Engineer: The target is a thioredoxin-dependent peroxiredoxin from Gammaproteobacteria: MINIGDKVENKTVLLTGNKQAHLHDFLDKYLVLYFYPKANTPGCTTESNDFNDLLENFQKLKVNILGASKDTLKRQENFKAKYGFRFDLIADEQEDLCHYFDVIKEKKNYGRTYLGIVRSTFLIDDKGILIHEWRNLRVKNHAQSVLDYISQI

The starting binder is a nanobody: QVQLVESGGGLVQAGGSLRLSCAASGRASSIAAVGWFRQAPGKEREIVGAISWGTGREYYADSVRGRVTISRDYAQNTVYLQMNSLKPEDTAVYYCAAATTGALRLMKRPSFYDYWGQGTQVTVSS

Modelled complex:
């Protein structure tokens, strides 16, 4: 399990556009990596649009944005294309990245228990160090709060 | 979907200048970065320069040191490559490419670009 202060492993990731890269290829001054439960659902769509709406503000602070879920590549590509996100989405179908960041947790839905992604965001610096995390978060104002945090450090 | 069309290629004498244009259409609002690449016969496609849309940060290959400038006309969704002090070694097919992310460390890689134009021939005579 990765903790704040640890160096994030340079994992291979599969991106929208059927592109393969390494996680550290996305480091600028900072990388914001956010996890959402399922592409093209209301909460995940709002969160992704919020990051996209603020993307220029993040870029002015030398911050890259990556989204991740365990959706298939096709679902991630459809999601990105439908809303015009100007950042890539990781298709973590095998859940390697999700387990590495420990975002898969026991959840309840209508009395049923299942394993799923808990909405989380990670801030990684230019040396690959995990410097902040938001776990079990609510979507409202989240993207703005990430931007505000980065602006103050 | 994004379509890219290059223009402005041609024959020019060494020491001359040429401006290439890349007109974007379709879902051009999804573009996060534009790169110019070139390919000489028998060689691999290589980066000439690139620009990140949101930040305006620019990258230029060492081989064109101070001789090229990338600019954008946002109203026309057009990107320009101004080339000065042209050399015979600059002879190549020049391609415009667009990516839907602007990660600086990846802008040199042709494989990271999602959309490509058909190319425009630049020939520099001695």
């Amino acid at each position: 399990m990765i903790n704040i202060g640890d160096k994030v492993e340079n994992k291979t990731v599969l991106l929208t556009g059927n592109k393969q890269a390494h996680l550290h290829d996305f480091l600028d001054k900072y990388l914001v990596l956010y996890f959402y439960p399922k592409a093209n659902t209301p909460g995940c769509t709002t969160e992704s649009n919020d990051f996209n709406d603020l993307l220029e503000n993040f870029q002015k602070l030398k911050v890259n944005i990556l989204g991740a879920s365990k959706d298939t590549l096709k679902r991630q590509e459809n999601f990105k294309a439908k809303y015009g996100f100007r950042f890539d989405l990781i298709a973590d179908e095998q859940e390697d990245l999700c387990h590495y960041f420990d975002v898969i947790k026991e959840k309840k839905n209508y009395g049923r228990t299942y394993l799923g992604i808990v909405r989380s965001t990670f801030l990684i610096d230019d040396k690959g160090i995990l410097i902040h995390e938001w776990r079990n978060l609510r979507v409202k104002n989240h993207a703005q709060s990430v931007l505000d945090y980065i602006s103050q450090i | 979907q994004v379509q890219l069309v290059e223009s402005g290629g041609g024959l020019v004498q060494a020491g001359g200048s040429l401006r290439l244009s890349c007109a974007a259409s379709g879902r051009a609002s999804s573009i996060a970065a534009v790169g110019w690449f070139r390919q000489a016969p028998g060689k691999e496609r290589e980066i000439v320069g690139a620009i990140s849309w949101g930040t305006g940060r620019e990258y230029y290959a060492d081989s064109v040191r101070g001789r090229v400038t990338i600019s954008r006309d946002y109203a026309q969704n057009t990107v320009y490559l101004q080339m000065n002090s042209l050399k015979p070694e600059d002879t190549a097919v020049y391609y415009c490419a667009a990516a839907t992310t602007g990660a600086l460390r990846l802008m040199k890689r042709p494989s990271f670009y999602d959309y490509w134009g058909q190319g425009t021939q630049v020939t520099v005579s001695s």

Where do they meet?

Analyst: Mostly through the binder's CDR3 loop, which covers target residues His24 to Leu27 and reaches Lys19, Lys80 and Asp88. CDR2 meets target Asp28, Gln59 and Lys62, and CDR1 reaches target Ala81. Numbering is sequential along each chain, with no antibody scheme. All structures and outcomes here are model predictions, untested by experiment.

Engineer: The first step is p.Arg27Lys, in CDR1. What happens?

Analyst: The nanobody is less likely to bind, by the model. Arg27 hydrogen-bonds to the backbone of target Ala81, and with lysine the binder cannot be placed reliably. Both are positive, so arginine's reach or its broad hydrogen-bonding head may matter. The starting design stays.

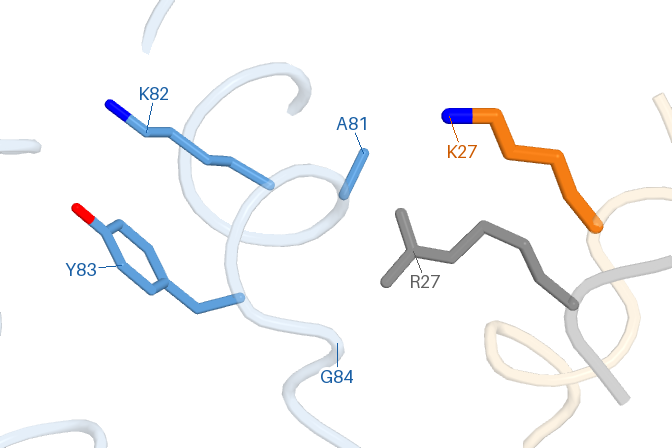
The p.Arg27Lys site, with the old side chain gray, the new one orange, and target Ala81 to Gly84 blue. Dashes in these pictures mark polar contacts in a single prediction; the description keeps to bonds found in a majority of the models.

Engineer: What about p.Gly54Leu, in CDR2?

Analyst: Binding becomes far more likely in the model. Glycine only grazes target Glu56 and Gln59, whereas leucine packs against Leu55, Glu56 and Arg86. Binder Ile31 also gains a backbone hydrogen bond to that arginine, and Ala32 settles against it. Leucine plausibly fills an empty space and helps seat CDR1. It is carried forward.

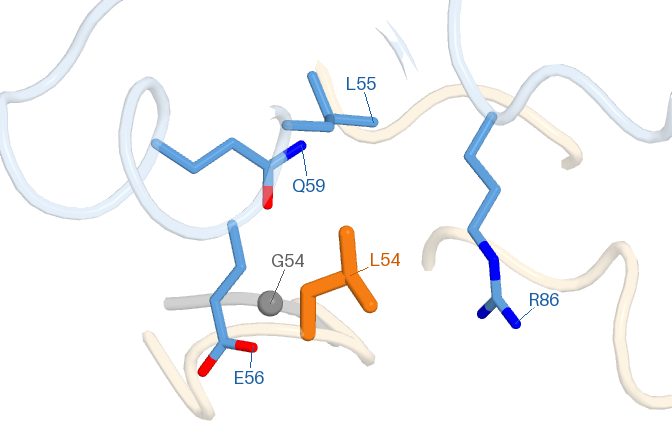
The p.Gly54Leu mutation beside target Leu55, Glu56, Gln59 and Arg86.

Engineer: And p.Thr101Ser, in CDR3?

Analyst: The model rates this more likely to bind, so Ser101 joins Leu54 in the best design so far. Serine keeps threonine's hydrogen bond and packing with target Asp88 and adds contact with Phe87. Dropping a methyl group may let it fit more closely, although binder Thr100 loses a hydrogen bond to target Lys80 and binder Phe112 leaves target Ala21.

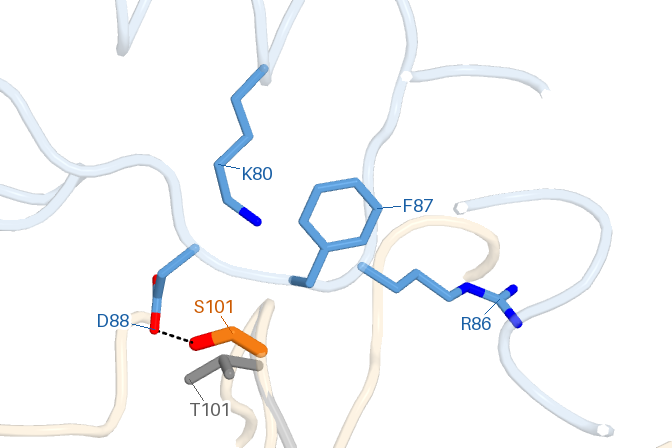
The p.Thr101Ser mutation with target Lys80, Arg86, Phe87 and Asp88.

Engineer: How do p.Ala28Thr in CDR1, p.Glu58Thr in CDR2 and p.Leu106Phe in CDR3 do together?

Analyst: They are predicted to make binding less likely, and none is kept. Neither threonine holds a target contact. Phe106 retains leucine's packing on target Asp25 and Phe26 and adds Ala21, but binder Ser101 stops packing on target Asp88. The larger ring may disturb CDR3, though the three effects cannot be separated.

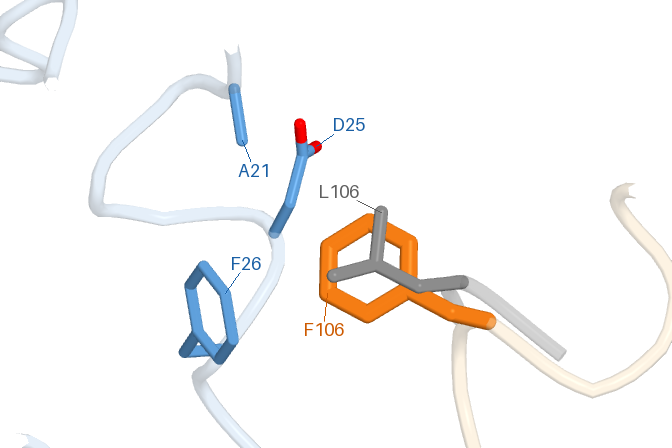
The p.Leu106Phe mutation with target Ala21, Asp25 and Phe26.

Engineer: What does p.Thr55Ile do in CDR2?

Analyst: It leaves the modelled chance of binding about the same, and Thr55 stays. Threonine lies against target Gln59 and Lys60, isoleucine against Gln59 alone, and binder Ser52 loses its hydrogen bond to Gln59. The lost contacts appear dispensable here.

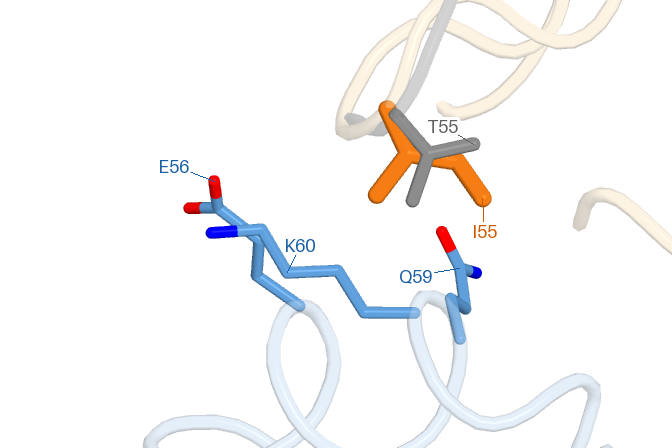
The p.Thr55Ile mutation near target Glu56, Gln59 and Lys60.

Engineer: Next come p.Ile31Leu, p.Thr55Gly and p.Ser101Thr, one in each loop.

Analyst: That design is far less likely to bind, by the model, and is dropped. Position 31 loses its backbone hydrogen bond to target Arg86, Gly55 lets go of Gln59 and Lys60, and Thr101 only brushes Asp88. Binder Ala32, Ser52 and Thr100 lose contacts too. Restoring Thr101 undoes an earlier gain, but the loosening spans all three loops.

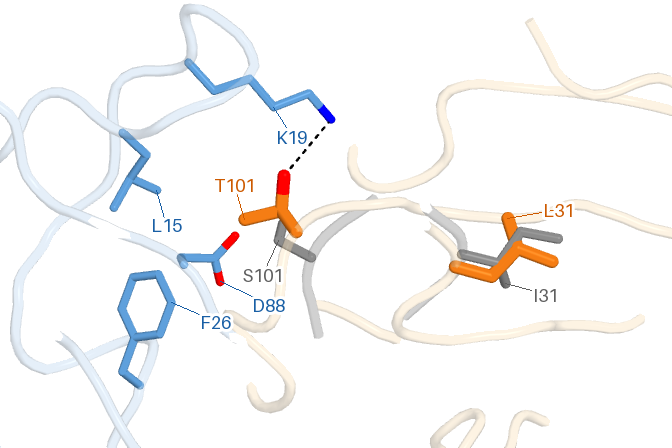
The p.Ser101Thr and p.Ile31Leu mutations, with the old binder overlaid on the new pose, and target Leu15, Lys19, Phe26 and Asp88.

Engineer: How does p.Ala103Phe fare in CDR3?

Analyst: The model finds it less likely to bind than the best design so far, so Ala103 remains. Alanine touches target Phe26, while the ring also reaches Asn64, Ile65, Leu66, Phe87 and Asp88, and neighboring Ser101 and Gly102 gain hydrogen bonds. However, binder Ser29 and Ser52 lose their bonds to target Arg86 and Gln59, and binder Leu54 comes off Glu56. The local gain may come at the other loops' expense.

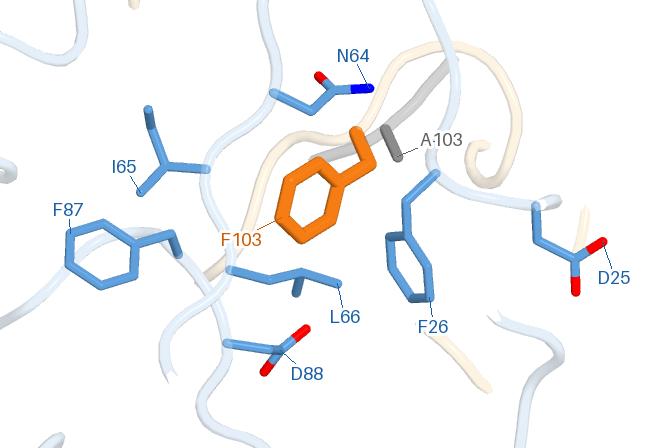
The p.Ala103Phe mutation among target Phe26, Asn64, Ile65, Leu66, Phe87 and Asp88.

Engineer: What follows from p.Ser30Ile and p.Ala32Leu in CDR1, with p.Gly102Asn in CDR3?

Analyst: Predicted binding becomes much less likely, and the set is discarded. Ile30 has no stable contact, Leu32 still rests on target Arg86, and the Asn102 backbone bonds to target Asn64 and Asp88. But the binder shifts, and CDR1 loses its hydrogen bonds to target Ala81 and Arg86. Added bulk at these small positions may push it out of place.

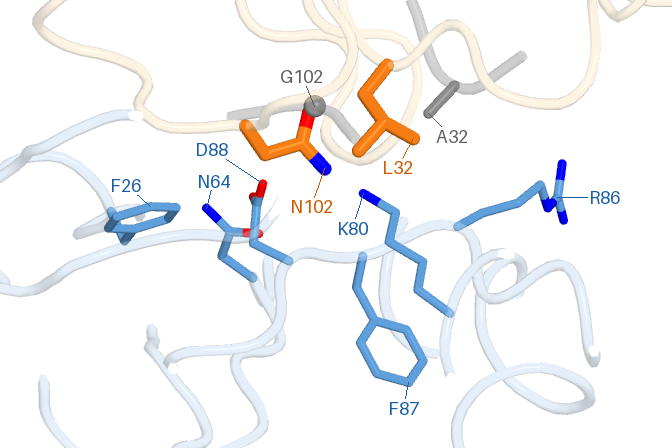
The p.Gly102Asn and p.Ala32Leu mutations with target Asn64, Arg86 and Asp88.

Engineer: And p.Ser111Gly, further along CDR3?

Analyst: By the model, binding is about as likely as before. Either residue only skims target Lys19, which suggests the side chain contributes little. Binder Phe112 gains contact with target Ala21, while binder Arg105 loses its hold on Leu27. Ser111 stays.

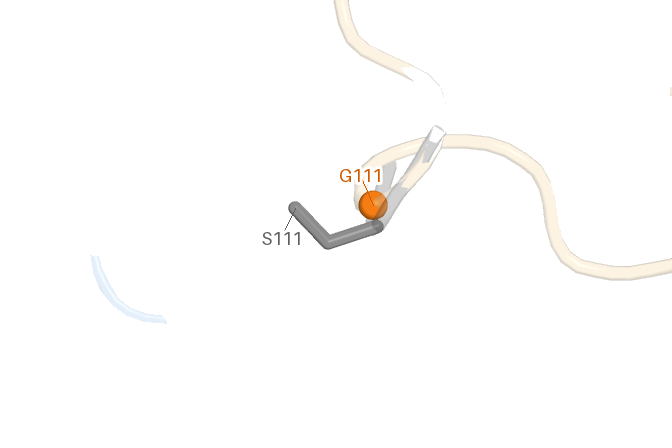
The p.Ser111Gly mutation, with no target residue near enough to draw.

Engineer: Suppose p.Ser111Gly comes with p.Thr100Tyr and p.Gly102Ala, all in CDR3.

Analyst: Then the model makes binding far less likely, and nothing carries forward. Tyr100 keeps the backbone bond to target Lys80, and Ala102 adds backbone bonds to Gln59 and Arg86. Yet binder Arg27, Ile31 and Ser52 lose their hydrogen bonds. Since Gly111 alone is neutral, suspicion falls on enlarging position 100, 102 or both.

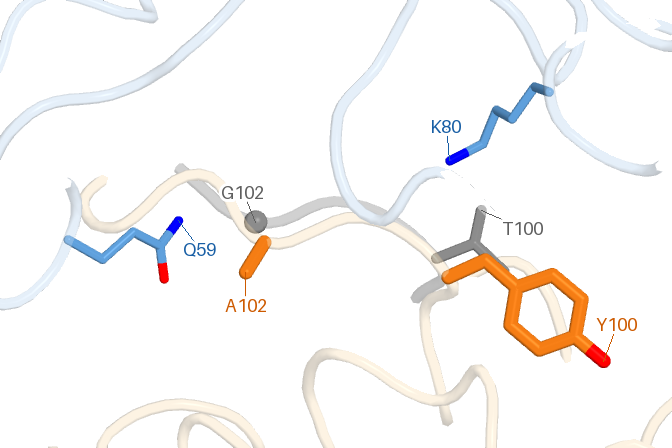
The p.Thr100Tyr and p.Gly102Ala mutations with target Gln59 and Lys80.

Engineer: What about p.Ala32Asp in CDR1, plus p.Arg105Glu and p.Asp114Tyr in CDR3?

Analyst: This variant is much less likely to bind in the prediction and is set aside. It has no dependable pose, so only the old contacts offer clues. Ala32 packs on target Arg86, Arg105 bonds to the backbone of His24 and Leu27, and Asp114 forms a salt bridge with Lys19. Glutamate at 105 could repel nearby target Asp25, and tyrosine cannot form that bridge.

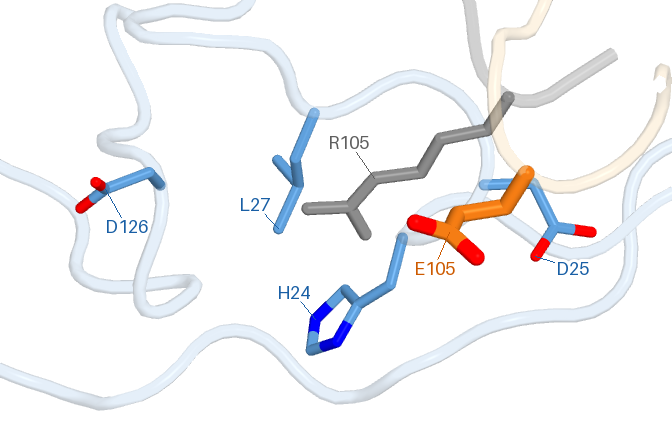
The p.Arg105Glu mutation with target His24, Asp25, Leu27 and Asp126.

Engineer: The next step is p.Ser29Gln, in CDR1.

Analyst: The computed likelihood of binding hardly moves, and Ser29 is retained. Both residues hydrogen-bond to target Arg86 through their backbone, which probably explains why the side-chain swap matters so little.

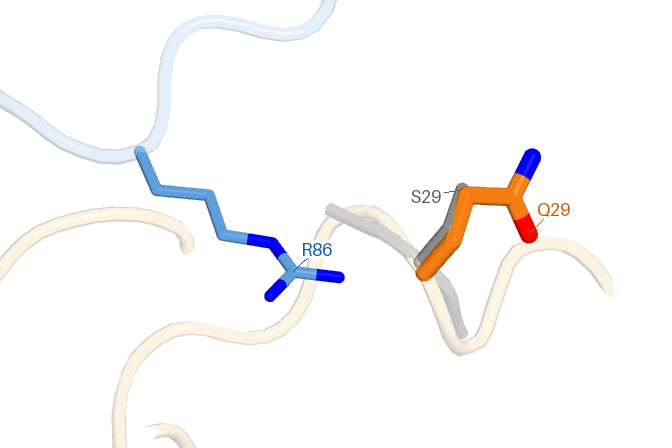
The p.Ser29Gln mutation beside target Arg86.

Engineer: How about p.Ala28Glu and p.Ala32Met in CDR1, with p.Phe112Arg in CDR3?

Analyst: Binding is far less likely, according to the model, which settles on no clear arrangement. Beforehand, both alanines lie near target Arg86, and Phe112 packs against target Lys19 and bonds to it through the backbone. Arginine would put like charges together there, and methionine might crowd Arg86, but neither effect is isolated. All three are dropped.

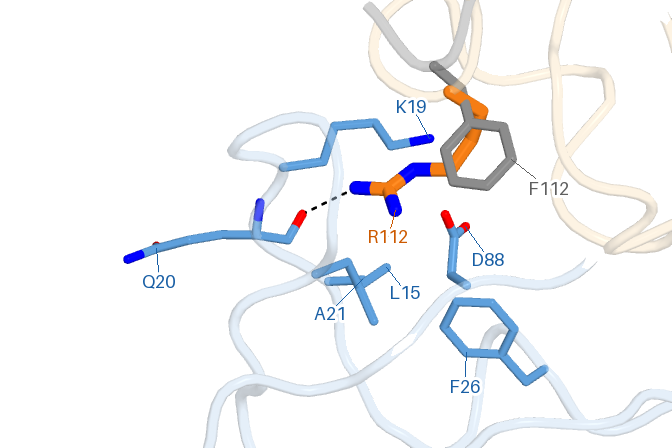
The p.Phe112Arg mutation with target Leu15, Lys19, Ala21 and Phe26.

Engineer: And p.Ser29Asp and p.Ala32Leu in CDR1, with p.Leu54Ala in CDR2?

Analyst: The predicted chance of binding falls sharply, so these go too. Ala54 gives up leucine's packing on target Leu55, Glu56 and Arg86, and Asp29 loses the bond to Arg86, though Leu32 still touches it. The binder moves, gaining CDR3 backbone bonds while its Arg27, Ile31 and Ser52 lose hydrogen bonds. This fits Leu54 being an anchor, though the other mutations may contribute.

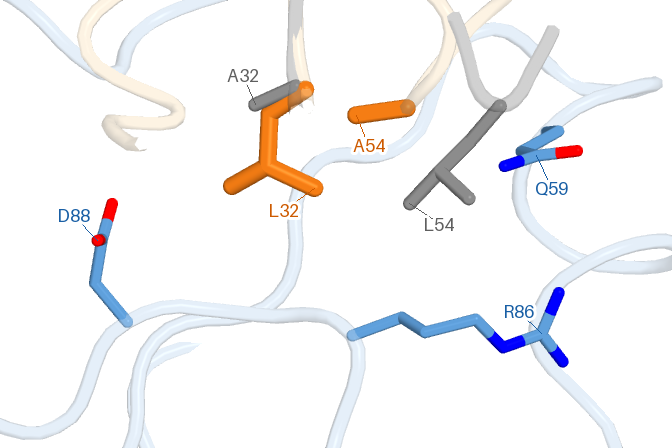
The p.Leu54Ala and p.Ala32Leu mutations, with the old binder overlaid on the new pose, and target Gln59, Arg86 and Asp88.

Engineer: What does p.Arg57Gly do in CDR2?

Analyst: It makes the nanobody less likely to bind, by the model. Arg57 forms a salt bridge with target Asp28 and lies against Lys62, and glycine does neither. Binder Gly102 gains backbone bonds, but Ser29, Ser52 and Leu54 lose contacts. The bridge seems worth the closeness to a positive lysine, and Arg57 stays.

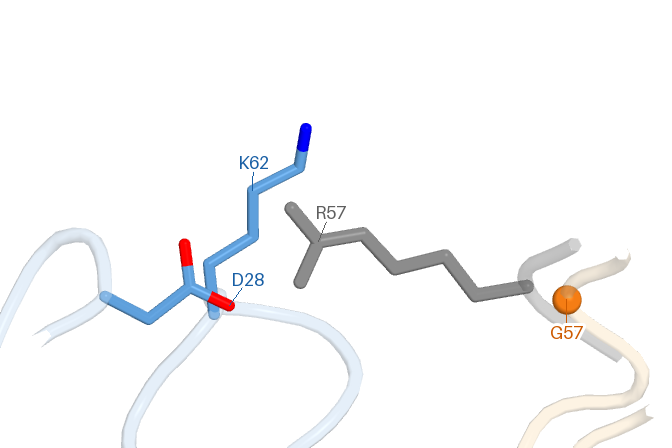
The p.Arg57Gly mutation with target Asp28 and Lys62.

Engineer: Take p.Ser30Asn, p.Leu54Phe and p.Ser101Pro, one per loop.

Analyst: Together they leave binding far less likely in the model and are not adopted. No trustworthy pose shows the new contacts. Ser30 has little contact to lose, but proline lacks the hydroxyl of Ser101, the partner of target Asp88, and constrains the backbone. Phenylalanine may also fit poorly in leucine's place beside target Leu55 and Arg86.

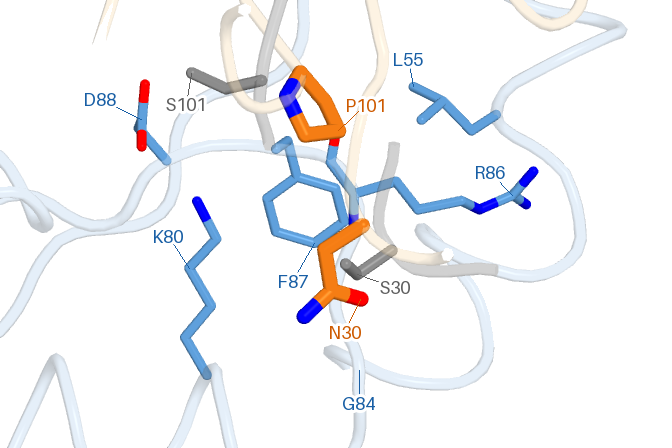
The p.Ser101Pro and p.Ser30Asn mutations with target Lys80, Arg86, Phe87 and Asp88.

Engineer: What about p.Ser52Gln and p.Thr55Ile in CDR2, with p.Ala103Tyr in CDR3?

Analyst: This design is more likely to bind, by the model, and all three are kept. Tyr103 extends alanine's contact with target Phe26 to Asn64, Phe87 and Asp88, and hydrogen-bonds to the backbone of Ile65 and Asp88. Gln52 loses serine's bond to target Gln59, Ile55 touches Gln59 but no longer Lys60, and binder Ser101 stops packing on Asp88. Ile55 alone is neutral and Phe103 alone unfavorable, so tyrosine's hydroxyl is an appealing explanation, but no variant separates it from the CDR2 changes.

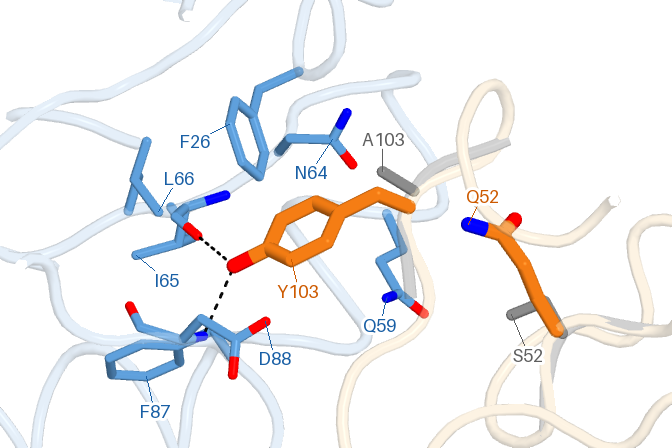
The p.Ala103Tyr and p.Ser52Gln mutations with target Phe26, Gln59, Asn64, Ile65, Phe87 and Asp88.

Engineer: Which design is best overall?

Analyst: That one, carrying p.Ser52Gln, p.Gly54Leu, p.Thr55Ile, p.Thr101Ser and p.Ala103Tyr. It is predicted to be far more likely to bind than the start: QVQLVESGGGLVQAGGSLRLSCAASGRASSIAAVGWFRQAPGKEREIVGAIQWLIGREYYADSVRGRVTISRDYAQNTVYLQMNSLKPEDTAVYYCAAATSGYLRLMKRPSFYDYWGQGTQVTVSS

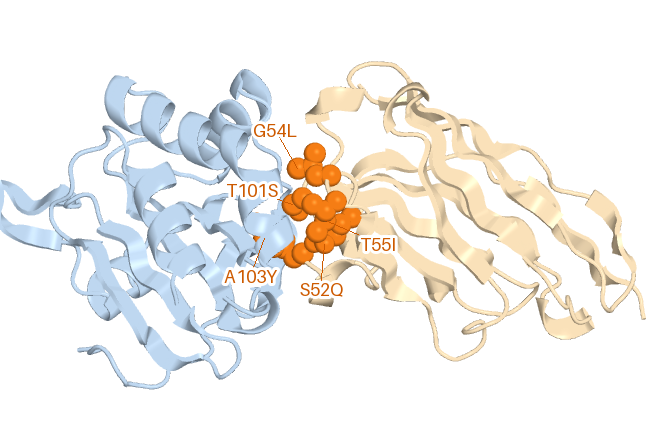
The final complex, with the target pale blue, the binder pale orange, and side chains that differ from the start as orange spheres.

Engineer: So what does this target want from a binder?

Analyst: The predictions favor leucine at binder position 54, against target Leu55, Glu56 and Arg86, and a small hydroxyl-bearing serine at 101, beside Phe87 and Asp88. At 103 they favor tyrosine, which can both pack and hydrogen-bond, at least alongside Gln52 and Ile55. Single mutations also support arginine at 27 and 57, facing target Ala81 and Asp28.

The best design retains binder Arg105, Leu106 and Arg109 around target Asp25, and binder Phe112 and Asp114 at target Lys19, though their individual worth is not isolated. Positions 29, 55 and 111 each tolerate a substitution.

The predictions disfavor combinations that enlarge binder Ala32 or Gly102, or that put like charges against target Asp25 or Lys19. They also warn against extra CDR3 contacts that cost CDR1 its backbone bonds to target Arg86.